The target was integration host factor subunit alpha, from bacteria.

Target sequence: MTKEEIAELVSTKGAIQRREADEMVEVLLEQIKKTLEREDRIKITGFGNFEVKRKADRRGRNPQTGEALTIQSRRVLTFKPSAVLKNSINGES

Starting minibinder sequence: HKIKEVFRRIRSSSAKEAEEEFEEFIESIKSPKYRKAAEEMLRLARKLRRMPASKRNRKLAVKGALYAFLAFLDAAQ

Predicted complex (target, then binder):
């Protein structure tokens, strides 16, 4: 799930402004990522995982010159819901 | 038990008060699986409250964790 998907769910279910949900989720994920500098994941049994993945370097192009460049790797936090939770949320799709 | 009431109570709370409201909500969860998940989320929220960060960011992180869980739980019903 993306940060935006989480924020939308929090906003709609919690009846709060999207801007407020965006800020809460952004700070949440940033702080979780900081706790995971030494660890790769936090598992919440039956609910899902917060995982830090390092995206590999990617080839890109300078849009002005067309020259190849390397997109530097970064640490990305993702939430992966459990199969049971994912099926409950996406039951109609 | 009404998840929306828990949202409202947590919204107006300090980080510590939000954890206490959520802990009380955990006792109302009938599914052992969801109760265990809620307890693990509360442990995460307590860890976030104790991180070296601004008071505001700790509050936002704690509330964000509890809100995200409640939103997912409500969606799963």
């Amino acid at each position: 799930m993306t940060k935006e998907e989480i924020a939308e769910l929090v906003s709609t279910k919690g009846a709060i402004q999207r801007r407020e949900a965006d800020e809460m989720v952004e700070v949440l994920l940033e702080q979780i990522k900081k706790t995971l500098e030494r660890e790769d994941r936090i598992k919440i049994t039956g609910f899902g995982n917060f995982e830090v993945k390092r995206k590999a370097d990617r080839r890109g192009r300078n849009p002005q010159t067309g020259e190849a460049l390397t997109i530097q790797s970064r640490r990305v936090l993702t939430f992966k819901p459990s199969a049971v939770l994912k099926n409950s949320i996406n039951g109609e799709s | 038990h009404k998840i929306k009431e828990v949202f409202r109570r947590i919204r107006s709370s300090s980080a510590k008060e939000a954890e206490e409201e959520f802990e009380e909500f955990i006792e109302s969860i009938k599914s052992p699986k969801y109760r265990k998940a809620a307890e693990e989320m509360l442990r995460l929220a307590r860890k976030l409250r104790r991180m070296p960060a601004s008071k505001r960011n700790r509050k936002l992180a704690v509330k964000g964790a509890l809100y995200a869980f409640l939103a997912f739980l409500d969606a799963a019903q």

All structures and changes in binding described here were computed, not measured.

## Variant 1: A37G

Ala37, in the binder's helix 3, only grazed the target's Ile44, Thr45 and Phe47. The model suggested that A37G left affinity higher than at the start, and this variant became the baseline.

Gly37 stayed near Ile44 and Thr45, while the binder's Lys33 gained contact with target Thr45, and its Tyr34 with target Gly46. Binder Phe72 lost the target's Met1, Leu9 and Phe79. Removing a methyl group may have let helix 3 settle closer to the target's Thr45 loop.

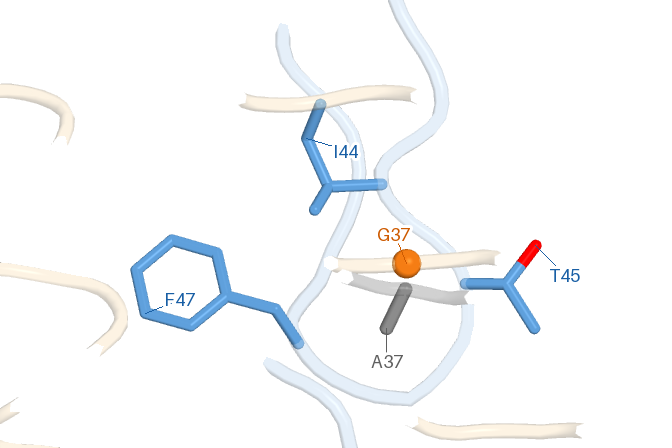
A37G beside target Ile44, Thr45 and Phe47, with the old side chain gray, the new residue orange and the target blue. The close-ups each come from a single predicted structure, whose polar contacts are dashed; some don't hold up in repeat predictions, and the text doesn't count them.

## Variant 2: G37F, E40W, L48Q

Besides Gly37, these helix 3 edits replaced Glu40, which touched target Ile44 and hydrogen-bonded to Thr45, and Leu48, which lay against target Gln31 and Ile32. Taken as a whole, the variant was predicted to bind far less tightly than the baseline.

It could not be placed reliably on the target. Two bulky rings may have crowded the loop, although the loss of leucine could also have mattered.

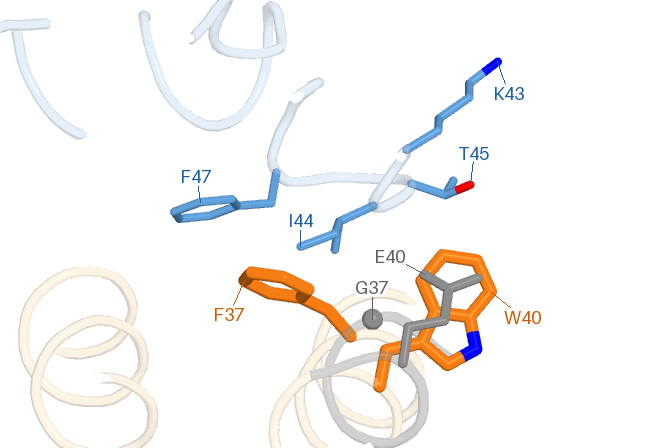
E40W and G37F near target Lys43, Ile44, Thr45 and Phe47.

## Variant 3: L44A, K47L, A61L

In helix 3, Leu44 contacted target Ile32 and Ile42, and Lys47 met target Thr35. Ala61, in helix 4, faced target Gln31. Put simply, the edits were expected to make the binder stick far less tightly.

No dependable complex emerged. Plausibly, L44A removed hydrophobic packing while A61L added bulk where there was little room.

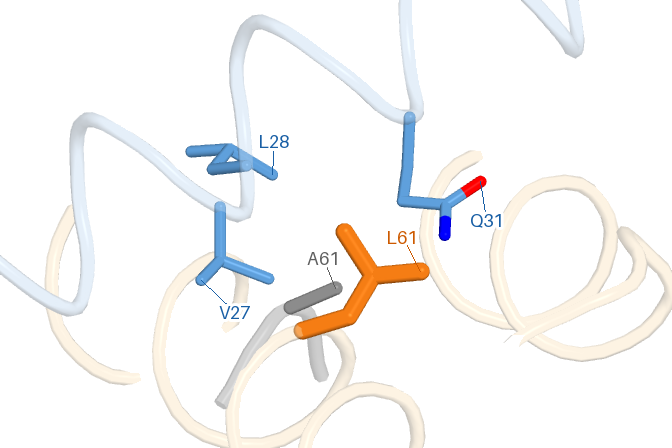
A61L near target Val27, Leu28 and Gln31.

## Variant 4: F7S, K47Q, F72N

Phe7, in helix 1, rested on target Lys13 and Gly14, and Lys47 on target Thr35. Phe72, in helix 4, met target Gly46, Phe47, Val84 and Leu85. Predicted affinity for the variant went down.

Gln47 kept its partner, but Ser7 had no lasting contact, and binder Arg11 lost its salt bridge to target Glu20. Asn72 hydrogen-bonded to the Gly46 backbone and retained Phe47 and Leu85. That bond probably could not repay the loss of two aromatic rings.

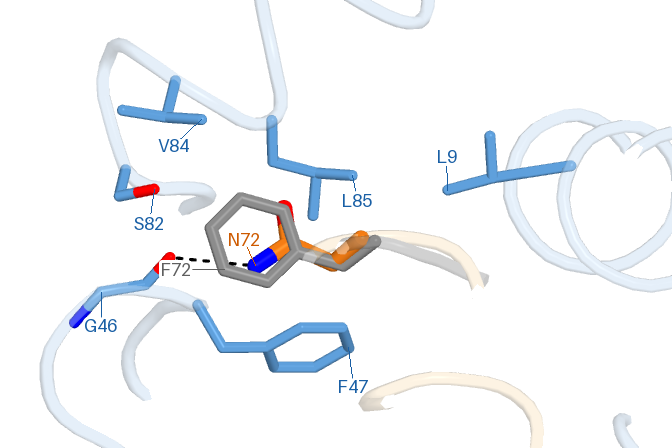
F72N near target Gly46, Phe47, Val84 and Leu85.

## Variant 5: L48P, A75G, A76M

Leu48 sat against target Gln31 and Ile32. Near the end of helix 4, Ala75 brushed target Leu9, Lys13 and Ser88, and Ala76 brushed target Val84 and Ser88. The computed verdict was greatly reduced binding.

Met76 reached target Phe47, Val84 and Leu85, and the Gly75 backbone hydrogen-bonded to Ser88. However, Pro48 only skimmed Gln31, and other helix 3 contacts disappeared. Proline lacks the backbone hydrogen that helices rely on, so it may have distorted this one.

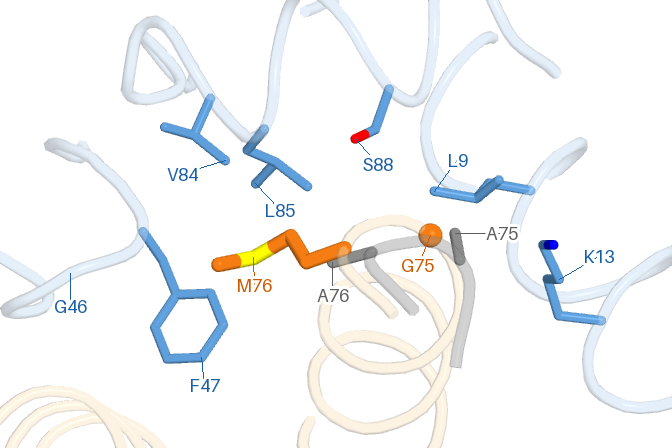
A76M and A75G near target Phe47, Val84, Leu85 and Ser88.

## Variant 6: F72M

Binder Phe72 lay against target Gly46, Phe47, Val84 and Leu85. With F72M introduced, binding was predicted to stay about the same, and the edit was not kept.

Met72 held all those partners except Gly46. A flexible hydrophobic side chain could apparently stand in for the ring.

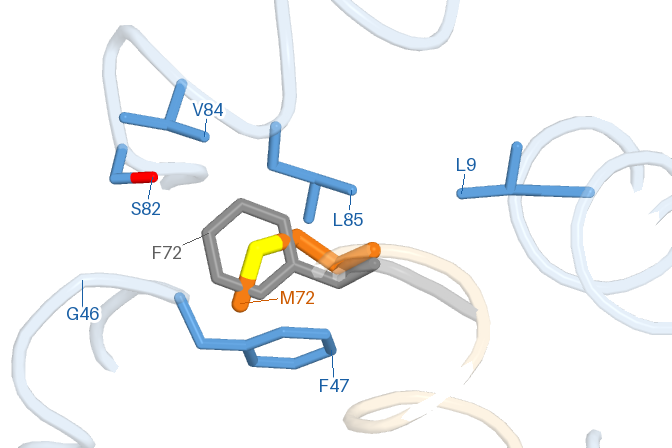
F72M near target Gly46, Phe47, Val84 and Leu85.

## Variant 7: K33I

Lys33, in helix 3, leaned on target Thr45 and Gly46. The model suggested that K33I left affinity about where it was, so lysine stayed.

Ile33 made only glancing contact with both, and binder Tyr34 lost Gly46. These particular contacts seemed to contribute little.

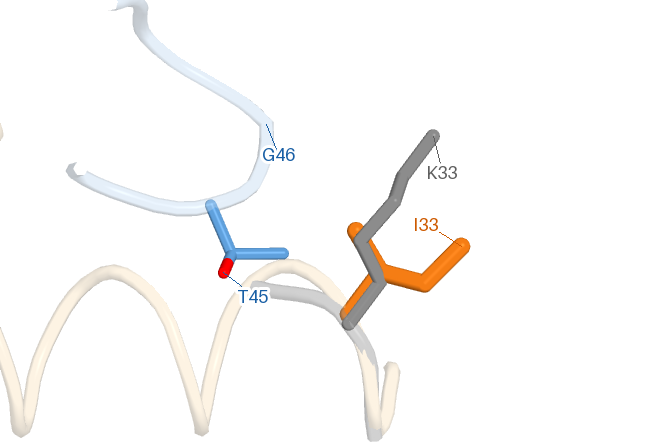
K33I beside target Thr45 and Gly46.

## Variant 8: P52A, F69L, A76L

Pro52, in a binder loop, had no persistent target contact. In helix 4, Phe69 met target Ile44 and Phe47, while Ala76 scarcely reached target Val84 and Ser88. Taken together, the edits gave tighter predicted binding, and all three joined A37G in the baseline.

Ala52 grazed target Gln31, Leu69 kept Phe47, and Leu76 covered Phe47, Val84 and Leu85. The binder's Met41 and Leu44 also gained target Phe50. Burying more hydrophobic surface under Leu76 is an attractive explanation, but none of these edits was tested alone.

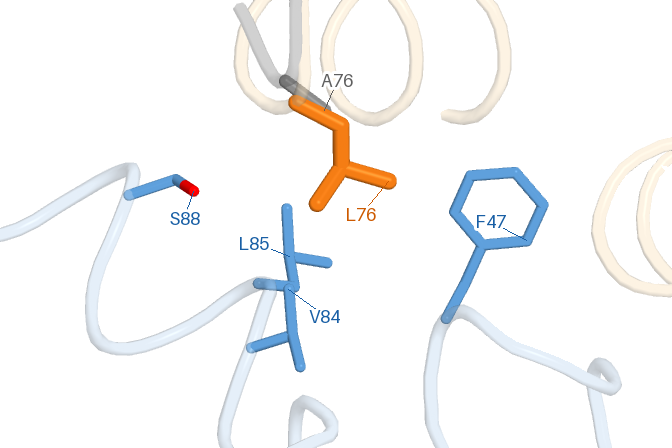
A76L near target Phe47, Val84, Leu85 and Ser88.

## Variant 9: R11N, D74Q, L76D

Arg11, in helix 1, touched target Ile16 and formed a salt bridge with Glu20. Asp74, in helix 4, formed another with target Lys13, and Leu76 covered target Phe47, Val84 and Leu85. In short, the modelled binder stuck far less tightly after these edits.

Asn11 found no regular partner, Gln74 touched Lys13 without pairing charges, and Asp76 traded its hydrophobic patch for a hydrogen bond to target Ser88. Both the lost salt bridges and a charge beside nonpolar surface could have been costly.

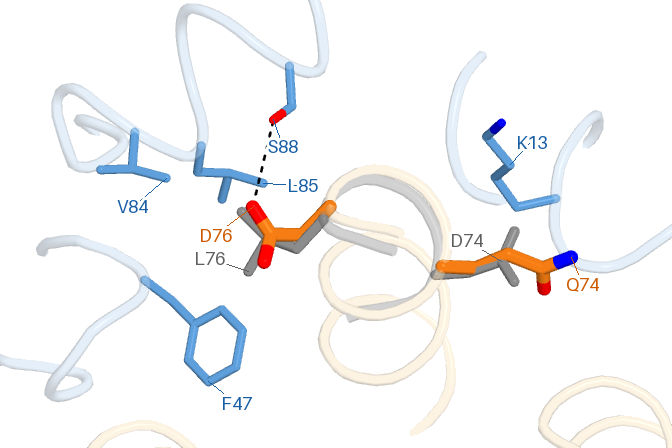
L76D and D74Q near target Lys13, Phe47, Val84, Leu85 and Ser88.

## Variant 10: L60G, D74T, L76I

Along helix 4, Leu60 contacted target Glu23, Met24 and Val27, Asp74 paired with target Lys13, and Leu76 sat on the target's Phe47 patch. Predicted affinity fell sharply.

The binder's position was too uncertain to assign contacts. Glycine at 60 may have both removed packing and loosened the helix, and the beta-branched threonine and isoleucine may also have fitted poorly.

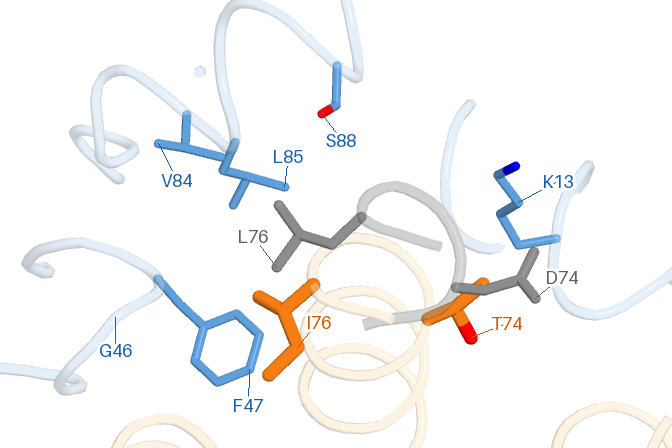
L76I and D74T, laid onto the baseline's pose, near target Lys13, Phe47, Val84 and Leu85.

## Variant 11: F7M, E40D, F72L

Binder Phe7 met target Lys13 and Gly14, and Glu40 hydrogen-bonded to target Thr45. In this baseline, Phe72 nestled among target Met1, Leu9, Phe47, Phe79 and Leu85. The predicted verdict was reduced binding.

Met7 and Asp40 preserved their predecessors' contacts, and Leu72 lost only Met1, so the contacts explained little. The smaller side chains may have filled the same sites less snugly.

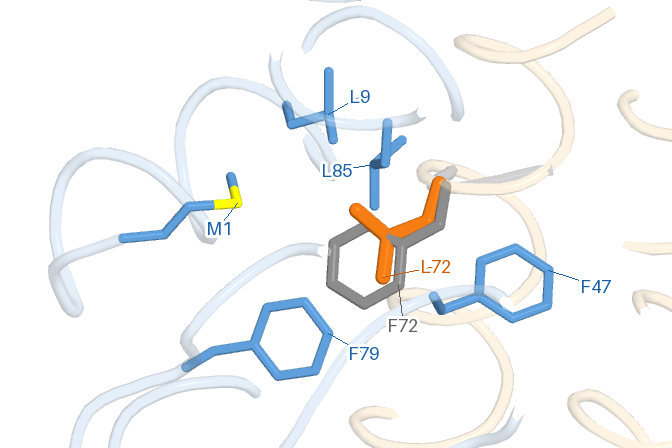
F72L among target Met1, Leu9, Phe47, Phe79 and Leu85.

## Variant 12: Y34N, G64L, Y67F

Tyr34, in helix 3, lay over target Gly46 and Phe47. In helix 4, Gly64 lightly touched target Met24 and Leu28, and Tyr67 met target Val10, Ile16 and Met24. With these edits introduced, binding was expected to weaken greatly.

No trustworthy arrangement was found. Leucine at 64 may have wedged the facing helices apart, though the two lost tyrosines could share the blame.

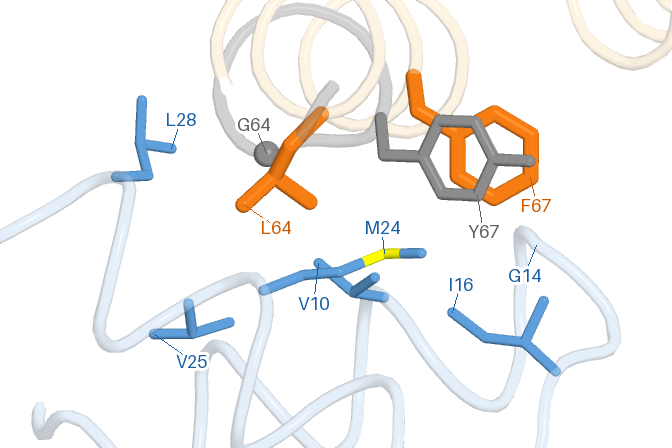
Y67F and G64L near target Val10, Ile16, Met24 and Leu28.

## Variant 13: F72M

This edit returned on the newer baseline, where binder Phe72 touched target Met1, Leu9, Phe47, Phe79 and Leu85. Modelled affinity again remained about where it was, and phenylalanine stayed.

Met72 retained Phe47, Phe79 and Leu85, suggesting that reaching Met1 and Leu9 was dispensable.

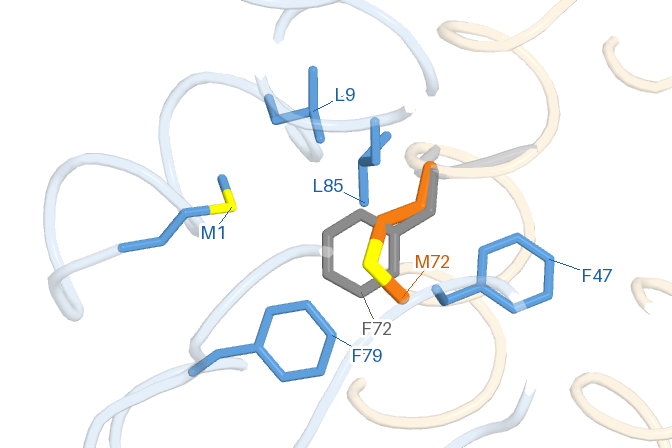
F72M among target Met1, Leu9, Phe47, Phe79 and Leu85.

## Variant 14: G64P

Binder Gly64 sat just within reach of target Met24 and Leu28. Taken alone, G64P was predicted to make binding far weaker than the baseline's.

The complex could not be modelled with confidence. Proline probably kinked helix 4 or crowded the target, which does not prove that only glycine would fit.

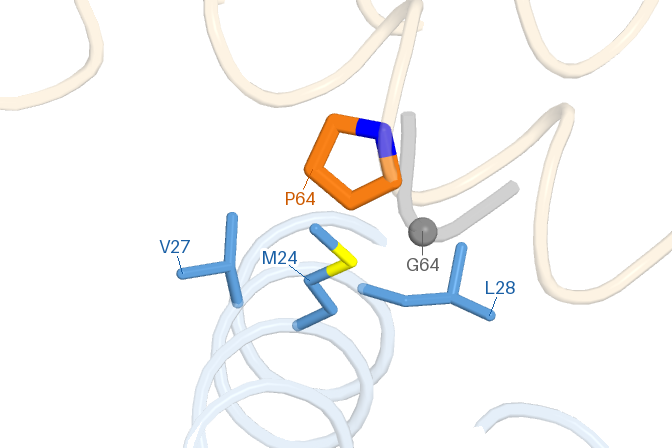
G64P near target Met24, Val27 and Leu28.

## Variant 15: F7S

The ring of binder Phe7 covered target Lys13 and Gly14. Put simply, F7S was predicted to make the binder stick less tightly.

Ser7 touched Gly14 and hydrogen-bonded to its backbone but lost Lys13, and binder Arg11 slipped off target Ile16. Lysine's long hydrocarbon stem offers a nonpolar surface, and covering it was likely worth more than the new bond.

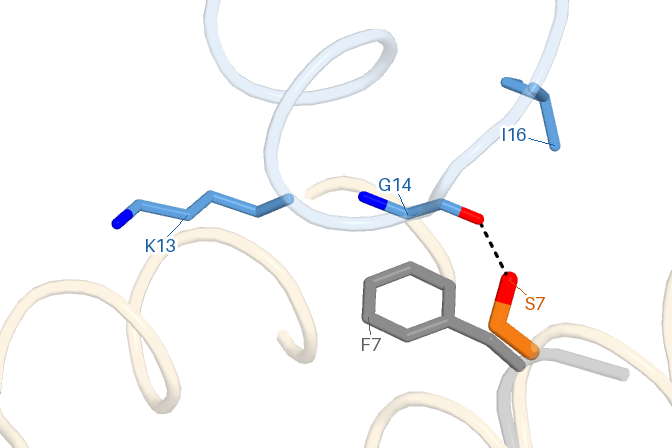
F7S near target Lys13, Gly14 and Ile16.

## Variant 16: F7I, A71L, F72Y

Phe7 rested on target Lys13 and Gly14. In helix 4, Ala71 fitted against target Leu9, Val10 and Lys13, and Phe72 occupied the hydrophobic site around target Phe47. Predicted affinity dropped steeply.

There was no reliable structure to interpret. Leu71 may have overfilled a tight space, or the Tyr72 hydroxyl may have been buried without a partner.

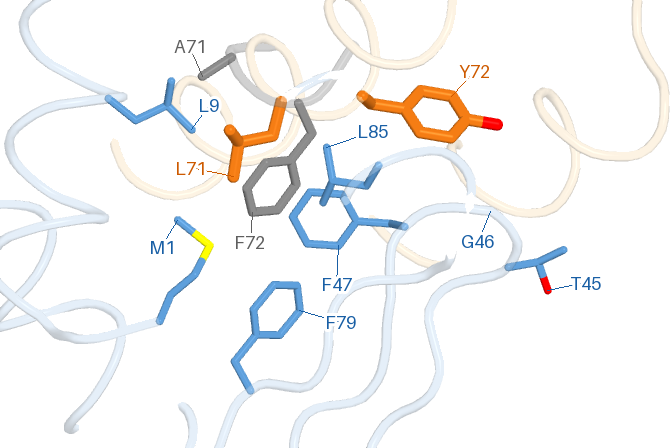
F72Y and A71L near target Met1, Leu9, Phe47, Phe79 and Leu85.

## Variant 17: E40D, N57E, D74E

Binder Glu40 engaged target Ile44 and Thr45. In helix 4, Asn57 touched target Val27, and Asp74 paired with target Lys13. The computed verdict was essentially unchanged binding, and the baseline stood.

Asp40 kept the hydrogen bonds, Glu57 still met Val27, and Glu74 touched Lys13 without a salt bridge. That bridge therefore seemed nonessential, unless another edit compensated.

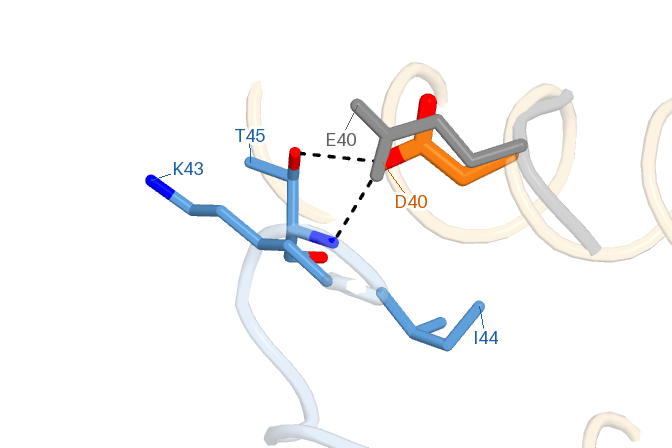
E40D beside target Lys43, Ile44 and Thr45.

## What the target wants

The best design was variant 8, carrying A37G, P52A, F69L and A76L. Its interface was modelled confidently, and its predicted binding was far better than the starting design's.

Final sequence: HKIKEVFRRIRSSSAKEAEEEFEEFIESIKSPKYRKGAEEMLRLARKLRRMAASKRNRKLAVKGALYALLAFLDALQ

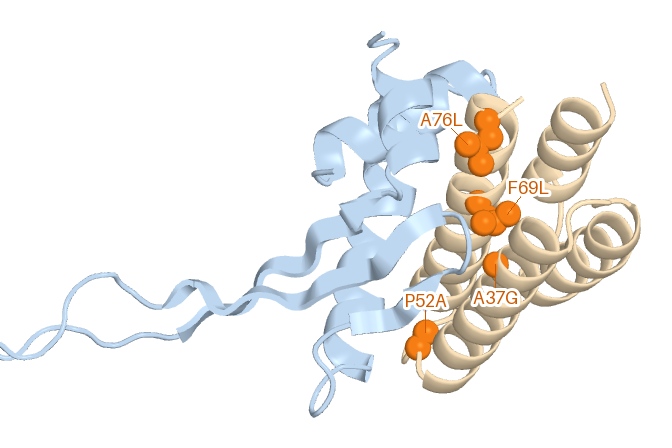
The final complex, with the target pale blue, the binder pale orange and side chains that differ from the start as orange spheres.

The predictions favor broad hydrophobic coverage by binder helices 3 and 4. Around target Phe47 and Leu85, they favor phenylalanine or methionine at binder position 72 and, on the evidence of combined edits, leucine at 69 and 76. The binder's Leu44, Leu48, Leu60 and Tyr67 extend this surface, although none was changed alone. Glycine is preferred to alanine at 37, and small residues appear to suit 64 and 71. At 7, phenylalanine is preferred to serine for covering target Lys13.

Among polar contacts, the best design pairs Arg11 with target Glu20 and hydrogen-bonds position 40 to target Thr45, which either glutamate or aspartate can do. Binder positions 33, 57 and 74 seem more forgiving. The predictions argue against proline within the interface helices and, less directly, against bulk at the close approaches or polar replacements for the hydrophobic anchors, even when these add a hydrogen bond.